# Side-chain chemistry of a minibinder against a DUF1934 protein

A site that mixes hydrocarbon with charge asks two things of a binder: it must cover the nonpolar side chains, and it must leave the polar groups with either water or a partner. The DUF1934 domain-containing protein from Planococcaceae poses this problem on a surface of strands and loops, where methionines, leucines and tyrosines lie among charged residues. Every structure and outcome described here is a computed prediction, and none rests on a binding measurement.

Target sequence: MAQPPTAPVKLKLITTITHKGQKPEKIELWSTGTIMRKRDQVYLQYEEILEDKKMKTTLRFGENDAIIMRNGDIKMRLPFTLHAFQRGHYEAAFGTMPIMTLTKKIAFDEAEDGSNSGRFFVHYELLAGDESVGDYVLELTYTEGTE

Starting binder sequence: MEELLRRLRAAANAGKDDFNAAVRAYKEALENREGMSRVELEEAVFDGFEAVPELARQVRSLSGGDREEAGRTLRDLVDLLKRLFREVIPLRAF

Predicted complex (target, then binder):
Amino acid sequence: MAQPPTAPVKLKLITTITHKGQKPEKIELWSTGTIMRKRDQVYLQYEEILEDKKMKTTLRFGENDAIIMRNGDIKMRLPFTLHAFQRGHYEAAFGTMPIMTLTKKIAFDEAEDGSNSGRFFVHYELLAGDESVGDYVLELTYTEGTE
Amino acid sequence: MEELLRRLRAAANAGKDDFNAAVRAYKEALENREGMSRVELEEAVFDGFEAVPELARQVRSLSGGDREEAGRTLRDLVDLLKRLFREVIPLRAF
Repeated sequence: MAQPPTAPVKLKLITTITHKGQKPEKIELWSTGTIMRKRDQVYLQYEEILEDKKMKTTLRFGENDAIIMRNGDIKMRLPFTLHAFQRGHYEAAFGTMPIMTLTKKIAFDEAEDGSNSGRFFVHYELLAGDESVGDYVLELTYTEGTE
Repeated sequence: MEELLRRLRAAANAGKDDFNAAVRAYKEALENREGMSRVELEEAVFDGFEAVPELARQVRSLSGGDREEAGRTLRDLVDLLKRLFREVIPLRAF
């Protein structure tokens, strides 16, 4: 079976983080990456540098779910399913740490013109021990091409 | 911290007095964290979080003033755990 084709994309990621009693914090990232389609799922891959840590991020978009995977200086897996708790993990120095997501909204929209462009949105709570440790809104737009 | 964690976990099957004593002892150890490395602190924070669901179940099994007191005691630990989580975990990577 032939490998699915990959194509270059430019992307903008805005993450809004809210903790109880604090103003939201926004983090903006501009990057280039690659997109690949396999069956009914879309994979977007790009590199990030965050607070001097380097990682390769893979996003997998499905019909009503998604997964964020990071590998490198930070290793983690965050699954999302609309209106559901999902179990992920974060690799800490002492070992693998379970962490949960509760997805409040999720959307993935591809361009209708056949271009490798689209938008992804997810709003979720991050939980440890059934306690909310943060509220996250992630907004991603990507367009065909390189920069 | 191993002994305090064992005691914390056992509190999920303890009456109000032993529950409160164990939870308060764990909380005080995290507050006093003298001599703990960053890694040890991270581990203790996550171990605390992992114990919370069963501690919460035990609170719900108590009644009246016992439930109220145990609930406040657990809430105080949880509030500290959340504060320490923000301090030691790279939240911006999530």

The 94-residue minibinder meets the target through its third and fourth helices and its C-terminal loop. Each round compares a variant carrying one or more swaps with the parent sequence, meaning the best design up to that point. Swaps are always in the binder. Both chains happen to start with an Ala93 and a Phe94, which need to be kept distinct.

## Round 1: F94Y

The binder's last residue, Phe94, rests among target Met76, Leu78, Tyr90, Ile99, Leu126 and Tyr136 and makes a backbone hydrogen bond to target Tyr124. With tyrosine in its place, the modelled interface deteriorates.

Tyr94 only grazes target Arg70, Met76, Leu78, Tyr124 and Tyr136, and the three preceding binder residues each lose a contact. The added hydroxyl probably fits poorly in this largely nonpolar pocket, unsettling the loop.

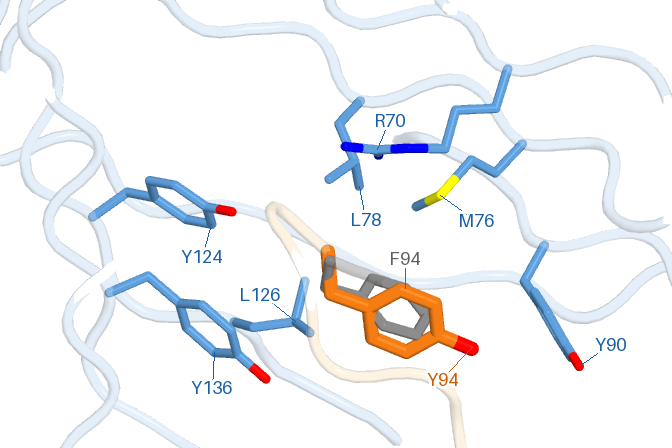
F94Y, with the old side chain in gray, the new one in orange and target residues, including Met76, Leu78 and Tyr124, in blue. Here and below, any dashes link polar atoms that lie close in one sampled model; the text goes by what most predictions agree on, which may be fewer bonds.

## Round 2: V39M, F85Y and R92H

In the parent sequence, Val39 touches target Ala93, and Phe85 covers target Ile99 and Val133. Binder Arg92 lies along target Glu25, Ile27 and Leu50, forming salt bridges with Glu25 and Glu51. The variant is predicted to bind far more weakly.

Met39 keeps its neighbour, but Tyr85 loses target Ile99, and His92 touches target Ile27, Leu50 and Glu51 without either salt bridge. A shorter, mostly neutral histidine is a poor substitute for arginine beside acids, though its share of the loss is not isolated.

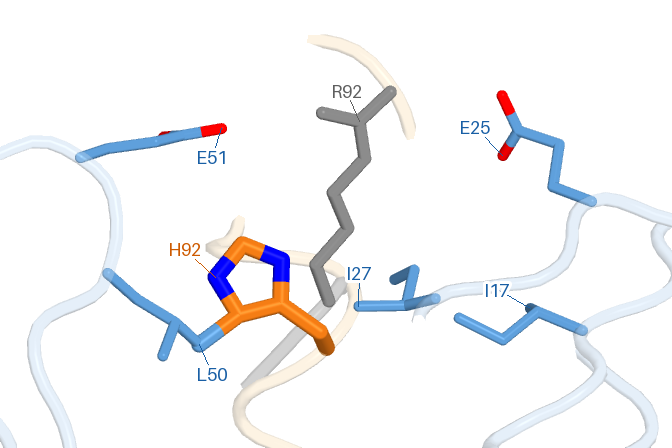
R92H with target Glu25, Ile27, Leu50 and Glu51.

## Round 3: V78H, A93W and F94M

Val78, on the binder's fourth helix, leans against target Glu131. In the binder's loop, Ala93 touches target Ile74 and has a backbone hydrogen bond to target Arg70, while Phe94 fills its pocket. The modelled interface deteriorates sharply when all three change.

The variant has no reliable placement, so its contacts cannot be read. Adding a large indole while removing the neighbouring phenyl ring may be more than the loop can accommodate.

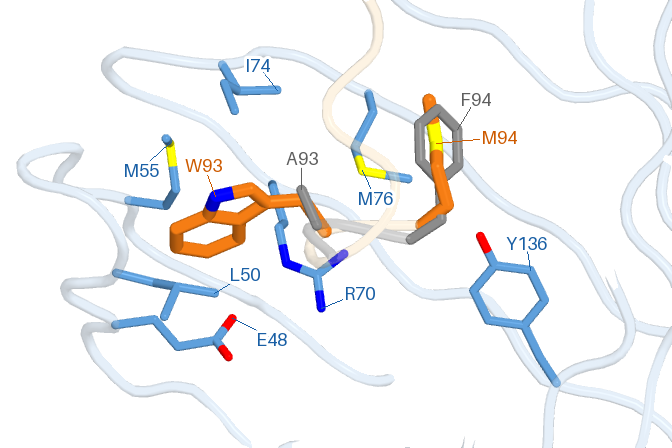
F94M and A93W with target Leu50, Met55, Arg70, Ile74 and Met76.

## Round 4: P53R, V78R and F94R

Arginine replaces three binder residues: Pro53, which sits against target Gly129 and Asp130, Val78 beside target Glu131, and the pocket residue Phe94. Predicted binding is much weaker.

No dependable bound arrangement emerges. Although two arginines start near target acids, the third would bring charge into a nonpolar pocket, a plausible cost that this combination cannot establish.

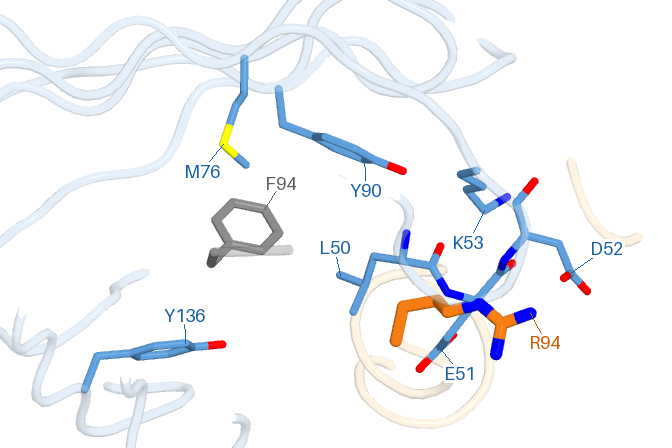
F94R, with the variant laid onto the parent's pose, near target Leu50, Glu51, Met76 and Tyr90.

## Round 5: F49Y and A93L

Phe49, on the binder's third helix, lies across target Ala128, Glu131 and Val133, while binder Ala93 adjoins target Arg70 and Ile74. Enlarging both gives a design predicted to bind far more weakly.

Its position on the target is uncertain. Either a hydroxyl at position 49 or a branched side chain at 93 could be responsible, and there are no trustworthy contacts to decide between them.

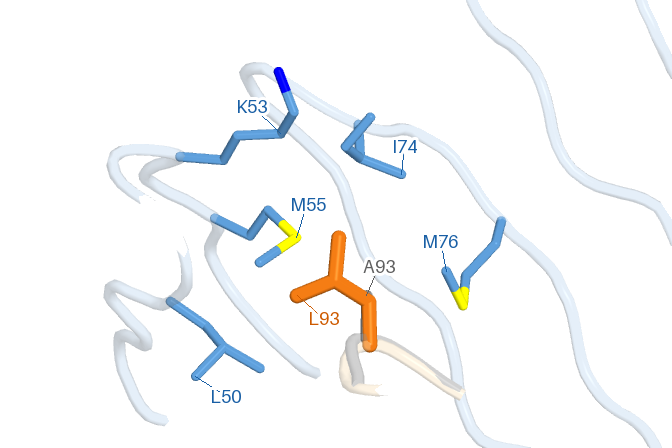
A93L with target Leu50, Met55, Ile74 and Met76.

## Round 6: F49I, P53D and K82E

Binder Phe49, Pro53 and Lys82 all meet the target segment from Ala128 to Val133, where the lysine forms a salt bridge with Glu131. Here the modelled interface deteriorates severely.

The binder cannot be placed with confidence. Repulsion is a reasonable suspect, since the new carboxylates would face target Asp130 and Glu131, but the ring at position 49 disappears as well.

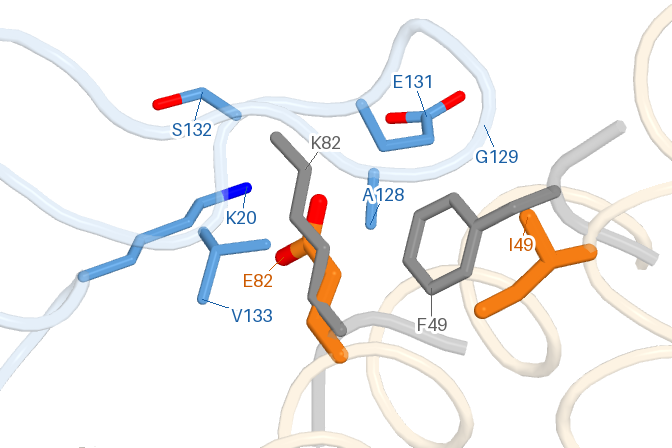
F49I and K82E with target Ala128, Glu131, Ser132 and Val133.

## Round 7: F94Q

This single swap puts an amide where binder Phe94 contacts target Met76, Leu78, Leu126 and their neighbours. The variant is predicted to bind more weakly.

Gln94 retains packing only with target Met76 and Tyr136, and its backbone hydrogen bond moves from target Tyr124 to Arg70. Binder Leu91 and Ala93 also lose contacts, although Glu42 and Phe46 now reach target Tyr90. Together with F94Y, this suggests that the pocket prefers a wholly nonpolar ring.

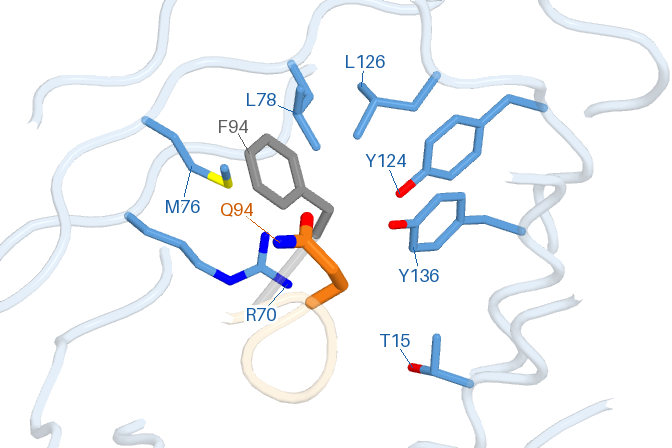
F94Q with target Arg70, Met76, Tyr124 and Tyr136.

## Round 8: F49I and R92L

Aliphatic side chains replace binder Phe49, which covers target Ala128, Glu131 and Val133, and binder Arg92, which pairs with target Glu25 and Glu51. Expected affinity falls steeply.

Again the bound geometry is unresolved. Hydrophobicity alone apparently cannot stand in for the ring's flat face, the arginine's reach and charge, or both.

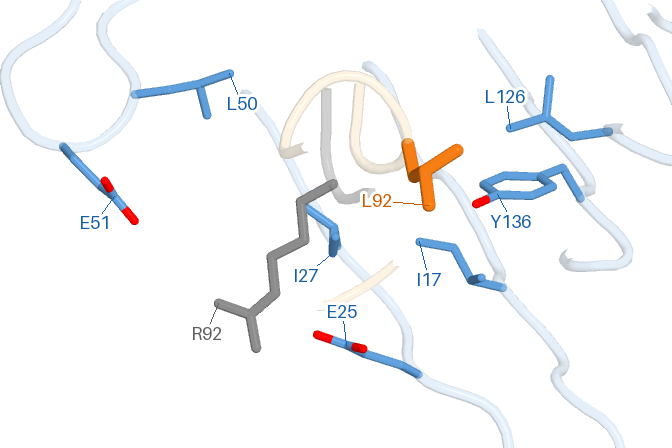
R92L with target Glu25, Ile27, Leu50 and Glu51.

## Round 9: D47A and L91Q

Binder Asp47, on the third helix, has no lasting contact with the target. Leu91, in the binder's loop, touches target His19 and makes a backbone hydrogen bond to target Tyr136. With these swaps the modelled interface improves, and the variant becomes the parent sequence.

Gln91 hydrogen-bonds to both His19 and Tyr136, whereas Ala47 merely brushes target Met97. An amide, able to donate and accept hydrogen bonds, plausibly suits those polar rings, though neither swap is tested alone. The gain comes despite the loss of both salt bridges from binder Arg92.

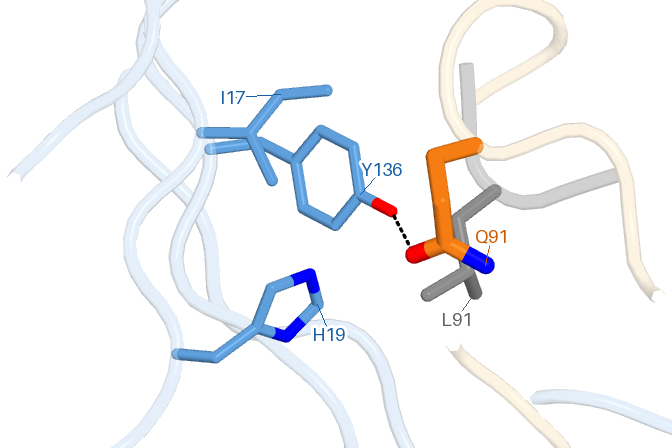
L91Q with target Ile17, His19 and Tyr136.

## Round 10: R38H and V78N

Binder Arg38 makes only glancing contact with target Glu51, and binder Val78 rests on target Glu131. After both swaps, the design is predicted to bind much more weakly.

His38 finds no steady partner, while Asn78 stays against Glu131 and adds a hydrogen bond to it. These contacts do not explain so large a loss.

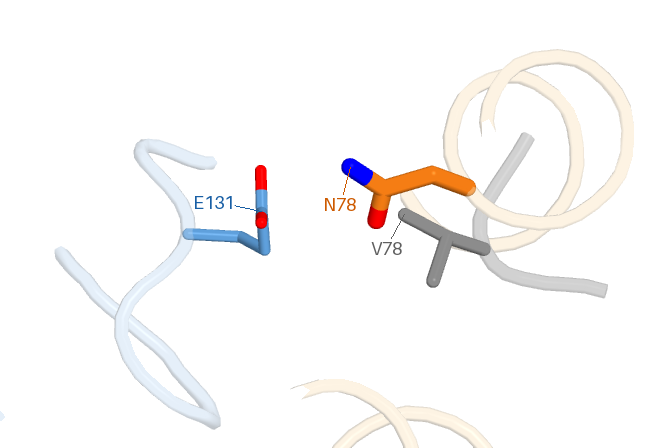
V78N with target Glu131.

## Round 11: E42I and F49L

Both swaps fall on the third helix, where Glu42 touches target Phe94 and Phe49 spans target Ala128, Glu131 and Val133. The result is a large deterioration of the modelled interface.

Ile42 has no persistent contact, and Leu49 no longer reaches Val133. New contacts from binder Phe46, Arg86 and Pro90 do not compensate. Leucine may be too small for this patch, although the swap at 42 could matter too.

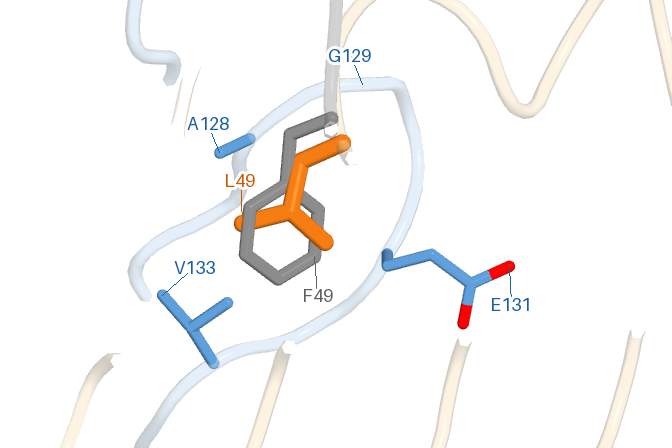
F49L with target Ala128, Gly129, Glu131 and Val133.

## Round 12: P53H

Histidine replaces binder Pro53, which abuts the target loop at Gly129 and Asp130. Predicted binding is essentially unchanged, and the parent sequence keeps its proline.

His53 exchanges that packing for a hydrogen bond to Asp130, and binder Phe85 picks up target Ile99. The gains and losses seem to cancel.

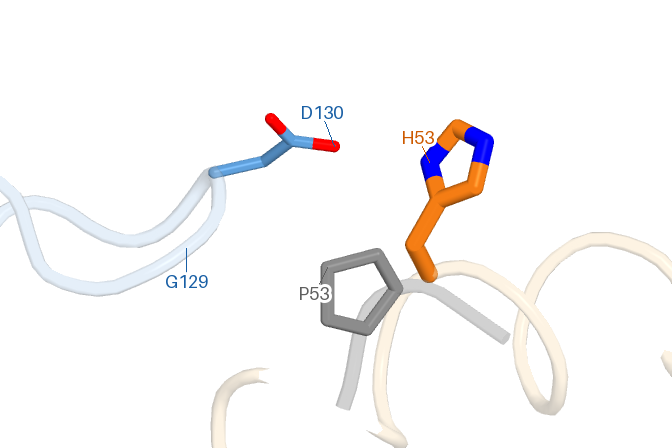
P53H with target Gly129 and Asp130.

## Round 13: R86E

This swap reverses the charge of Arg86, a fourth-helix residue lying against target His19. The modelled interface holds roughly steady, and the swap is not carried forward.

Glu86 still touches His19 and hydrogen-bonds to target Gln22, while binder Pro53 loses target Asp130. The sign of the charge at position 86 appears to matter little.

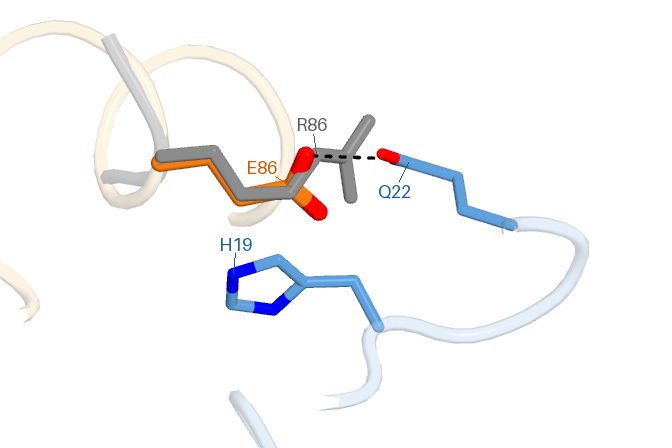
R86E with target His19 and Gln22.

## Round 14: E43R, A47D and A93F

In the parent sequence, Glu43 contacts target Phe94, Ala47 skims target Met97, and Ala93 offers just its backbone hydrogen bond to target Arg70. The variant is predicted to bind more tightly, so all three swaps are kept.

Phe93 preserves that bond and nestles among target Leu50, Met55, Ile74 and Tyr90, although binder Phe94 loses target Ile99. Arg43 still meets target Phe94, and the restored Asp47 has no stable contact. Covering nonpolar surface beyond alanine's reach is the likeliest benefit, but the swaps are not separated.

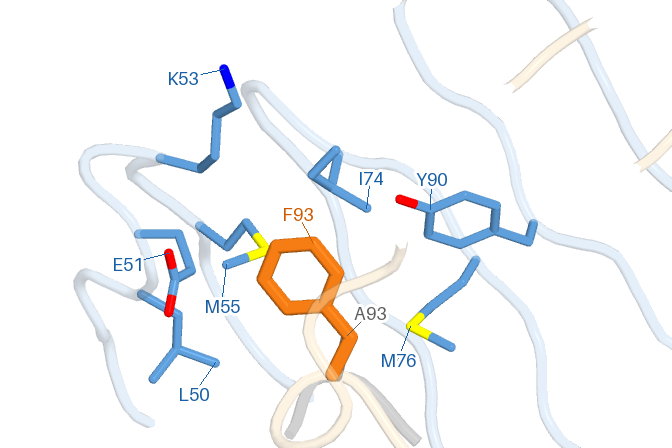
A93F with target Leu50, Met55, Ile74 and Tyr90.

## Round 15: F46A

Binder Phe46, on the third helix, presses against target Tyr90, Phe94 and Met97. When it is cut back to alanine, the modelled interface improves, giving a new parent sequence.

Ala46 still touches target Phe94 and Met97. Binder Phe49 and Phe85 now also reach Met97, while binder Glu50 loses target Met97 and Pro98. The gain belongs to this one swap, perhaps because removing the ring lets the methionine settle against the two other phenylalanines.

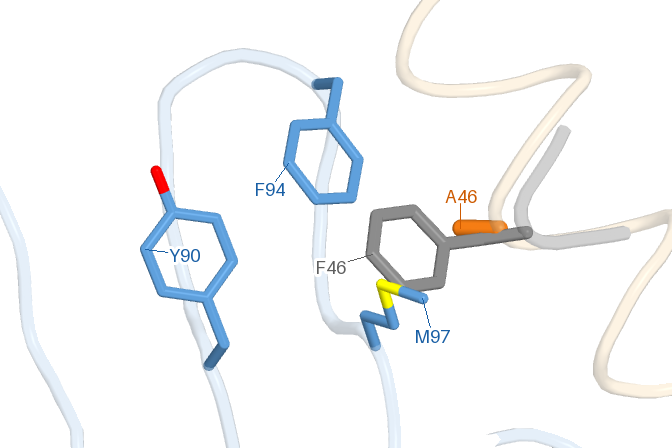
F46A with target Tyr90, Phe94 and Met97.

## Round 16: F49M and V78Y

Binder Phe49 now covers target Met97, Ala128 and Val133, and binder Val78 remains beside target Glu131. Replacing both makes computed binding far weaker.

No convincing placement is found. Flexible methionine may reproduce the ring's packing poorly, or tyrosine may crowd the space that valine occupies.

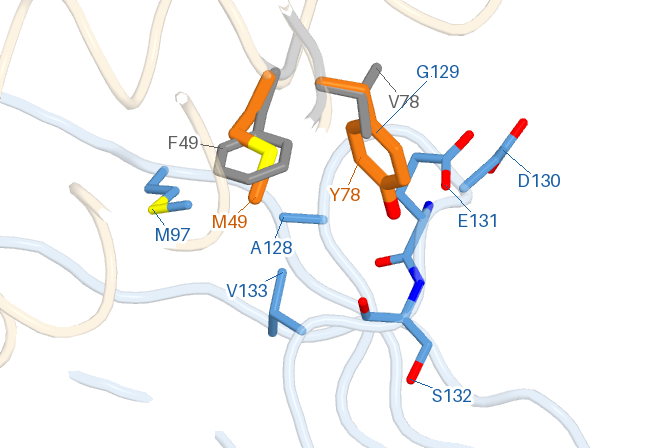
F49M and V78Y, with the variant laid onto the parent's pose, near target Met97, Ala128, Glu131 and Val133.

## Round 17: P53Y, R86Q and F93N

The binder's Pro53 meets target Gly129 and Asp130, its Arg86 meets target His19, and its Phe93 lies among target Leu50, Met55, Arg70, Ile74 and Met76. With the three swaps, the modelled interface deteriorates.

Tyr53 scarcely reaches Asp130, while Gln86 keeps His19 and hydrogen-bonds to target Gln22. Asn93 retains the backbone bond to Arg70 but trades the ring's packing for contact and a hydrogen bond with target Tyr90. Since single swaps at 53 and 86 are neutral in earlier rounds, suspicion falls on position 93, though those rounds involve different side chains.

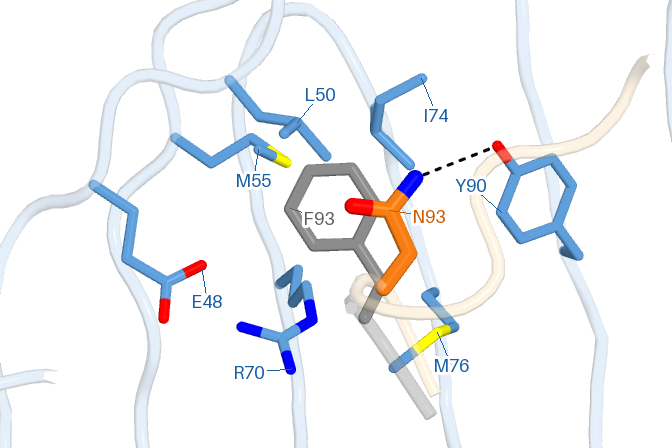
F93N with target Leu50, Met55, Arg70, Ile74 and Tyr90.

## Round 18: E42L, A46F and F94Y

Binder Glu42 and Ala46 both touch target Phe94, the alanine also meeting target Met97, while the binder's own Phe94 occupies its pocket. This variant is predicted to bind far more weakly and is set aside.

The binder shifts on the target. Leu42 meets target Tyr90 and Met97, Phe46 meets target Met97 and Ile99, and Tyr94 gains Ile99 but loses target Leu78 and Tyr90. Binder Phe49 and Phe85 part from Met97. The loss is consistent with the separate effects of phenylalanine at 46 and tyrosine at 94, while the role of Leu42 remains unknown.

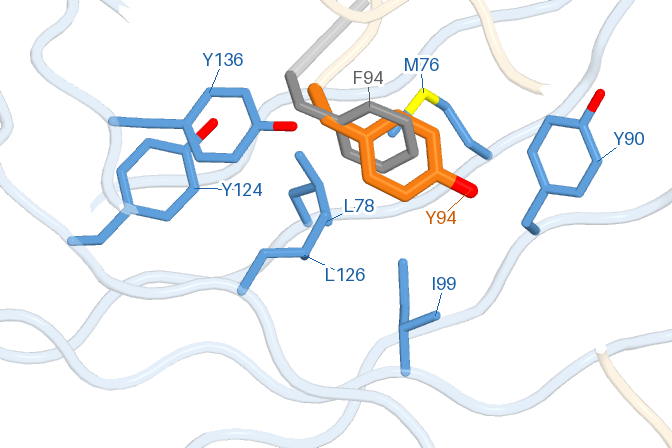
F94Y with target Met76, Leu78, Tyr90, Ile99 and Tyr136.

## What this target wants from a binder

The best design overall is that of round 15, which differs from the start by E43R, F46A, L91Q and A93F. It is predicted to bind far more tightly than the starting binder, through a confidently modelled interface.

Final binder sequence: MEELLRRLRAAANAGKDDFNAAVRAYKEALENREGMSRVELERAVADGFEAVPELARQVRSLSGGDREEAGRTLRDLVDLLKRLFREVIPQRFF

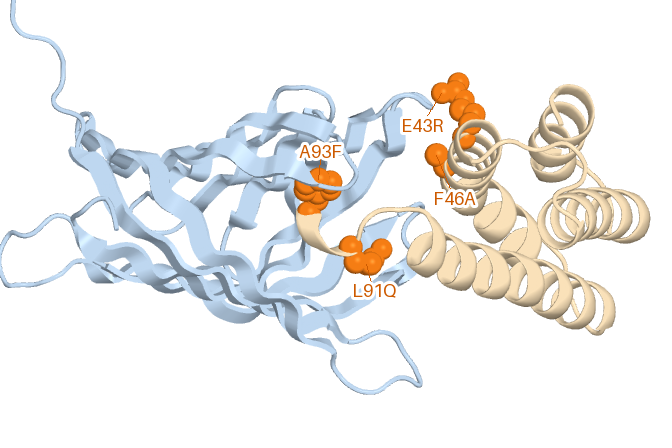
The whole final complex, with the target in pale blue, the binder in pale orange and the side chains that differ from the start as orange spheres.

The predictions favor a binder loop ending in two phenylalanines. Phe93 covers target Leu50, Met55 and Ile74, Phe94 fills the pocket lined by target Met76, Leu78 and Leu126, and backbone hydrogen bonds tie them to target Arg70 and Tyr124. Just before them, the preferred design has glutamine at 91, bonding to target His19 and Tyr136, and arginine at 92, lying along target Ile27, Leu29 and Leu50.

On the helices, the predictions favor a small residue at 46, with phenylalanines at 49 and 85 around target Met97 and Val133. Valine at 78 and lysine at 82 suit the surroundings of target Glu131. Every variant altering 49, 78, 82, 85 or 92 fares much worse, though always alongside other swaps. Positions 53 and 86 appear more tolerant.

The changes to avoid, on this computed evidence, are polar side chains at the last two positions, a bulky ring at 46, loss of Phe49 and probably acids facing target Asp130 and Glu131. An extra hydrogen bond does not by itself bring tighter predicted binding.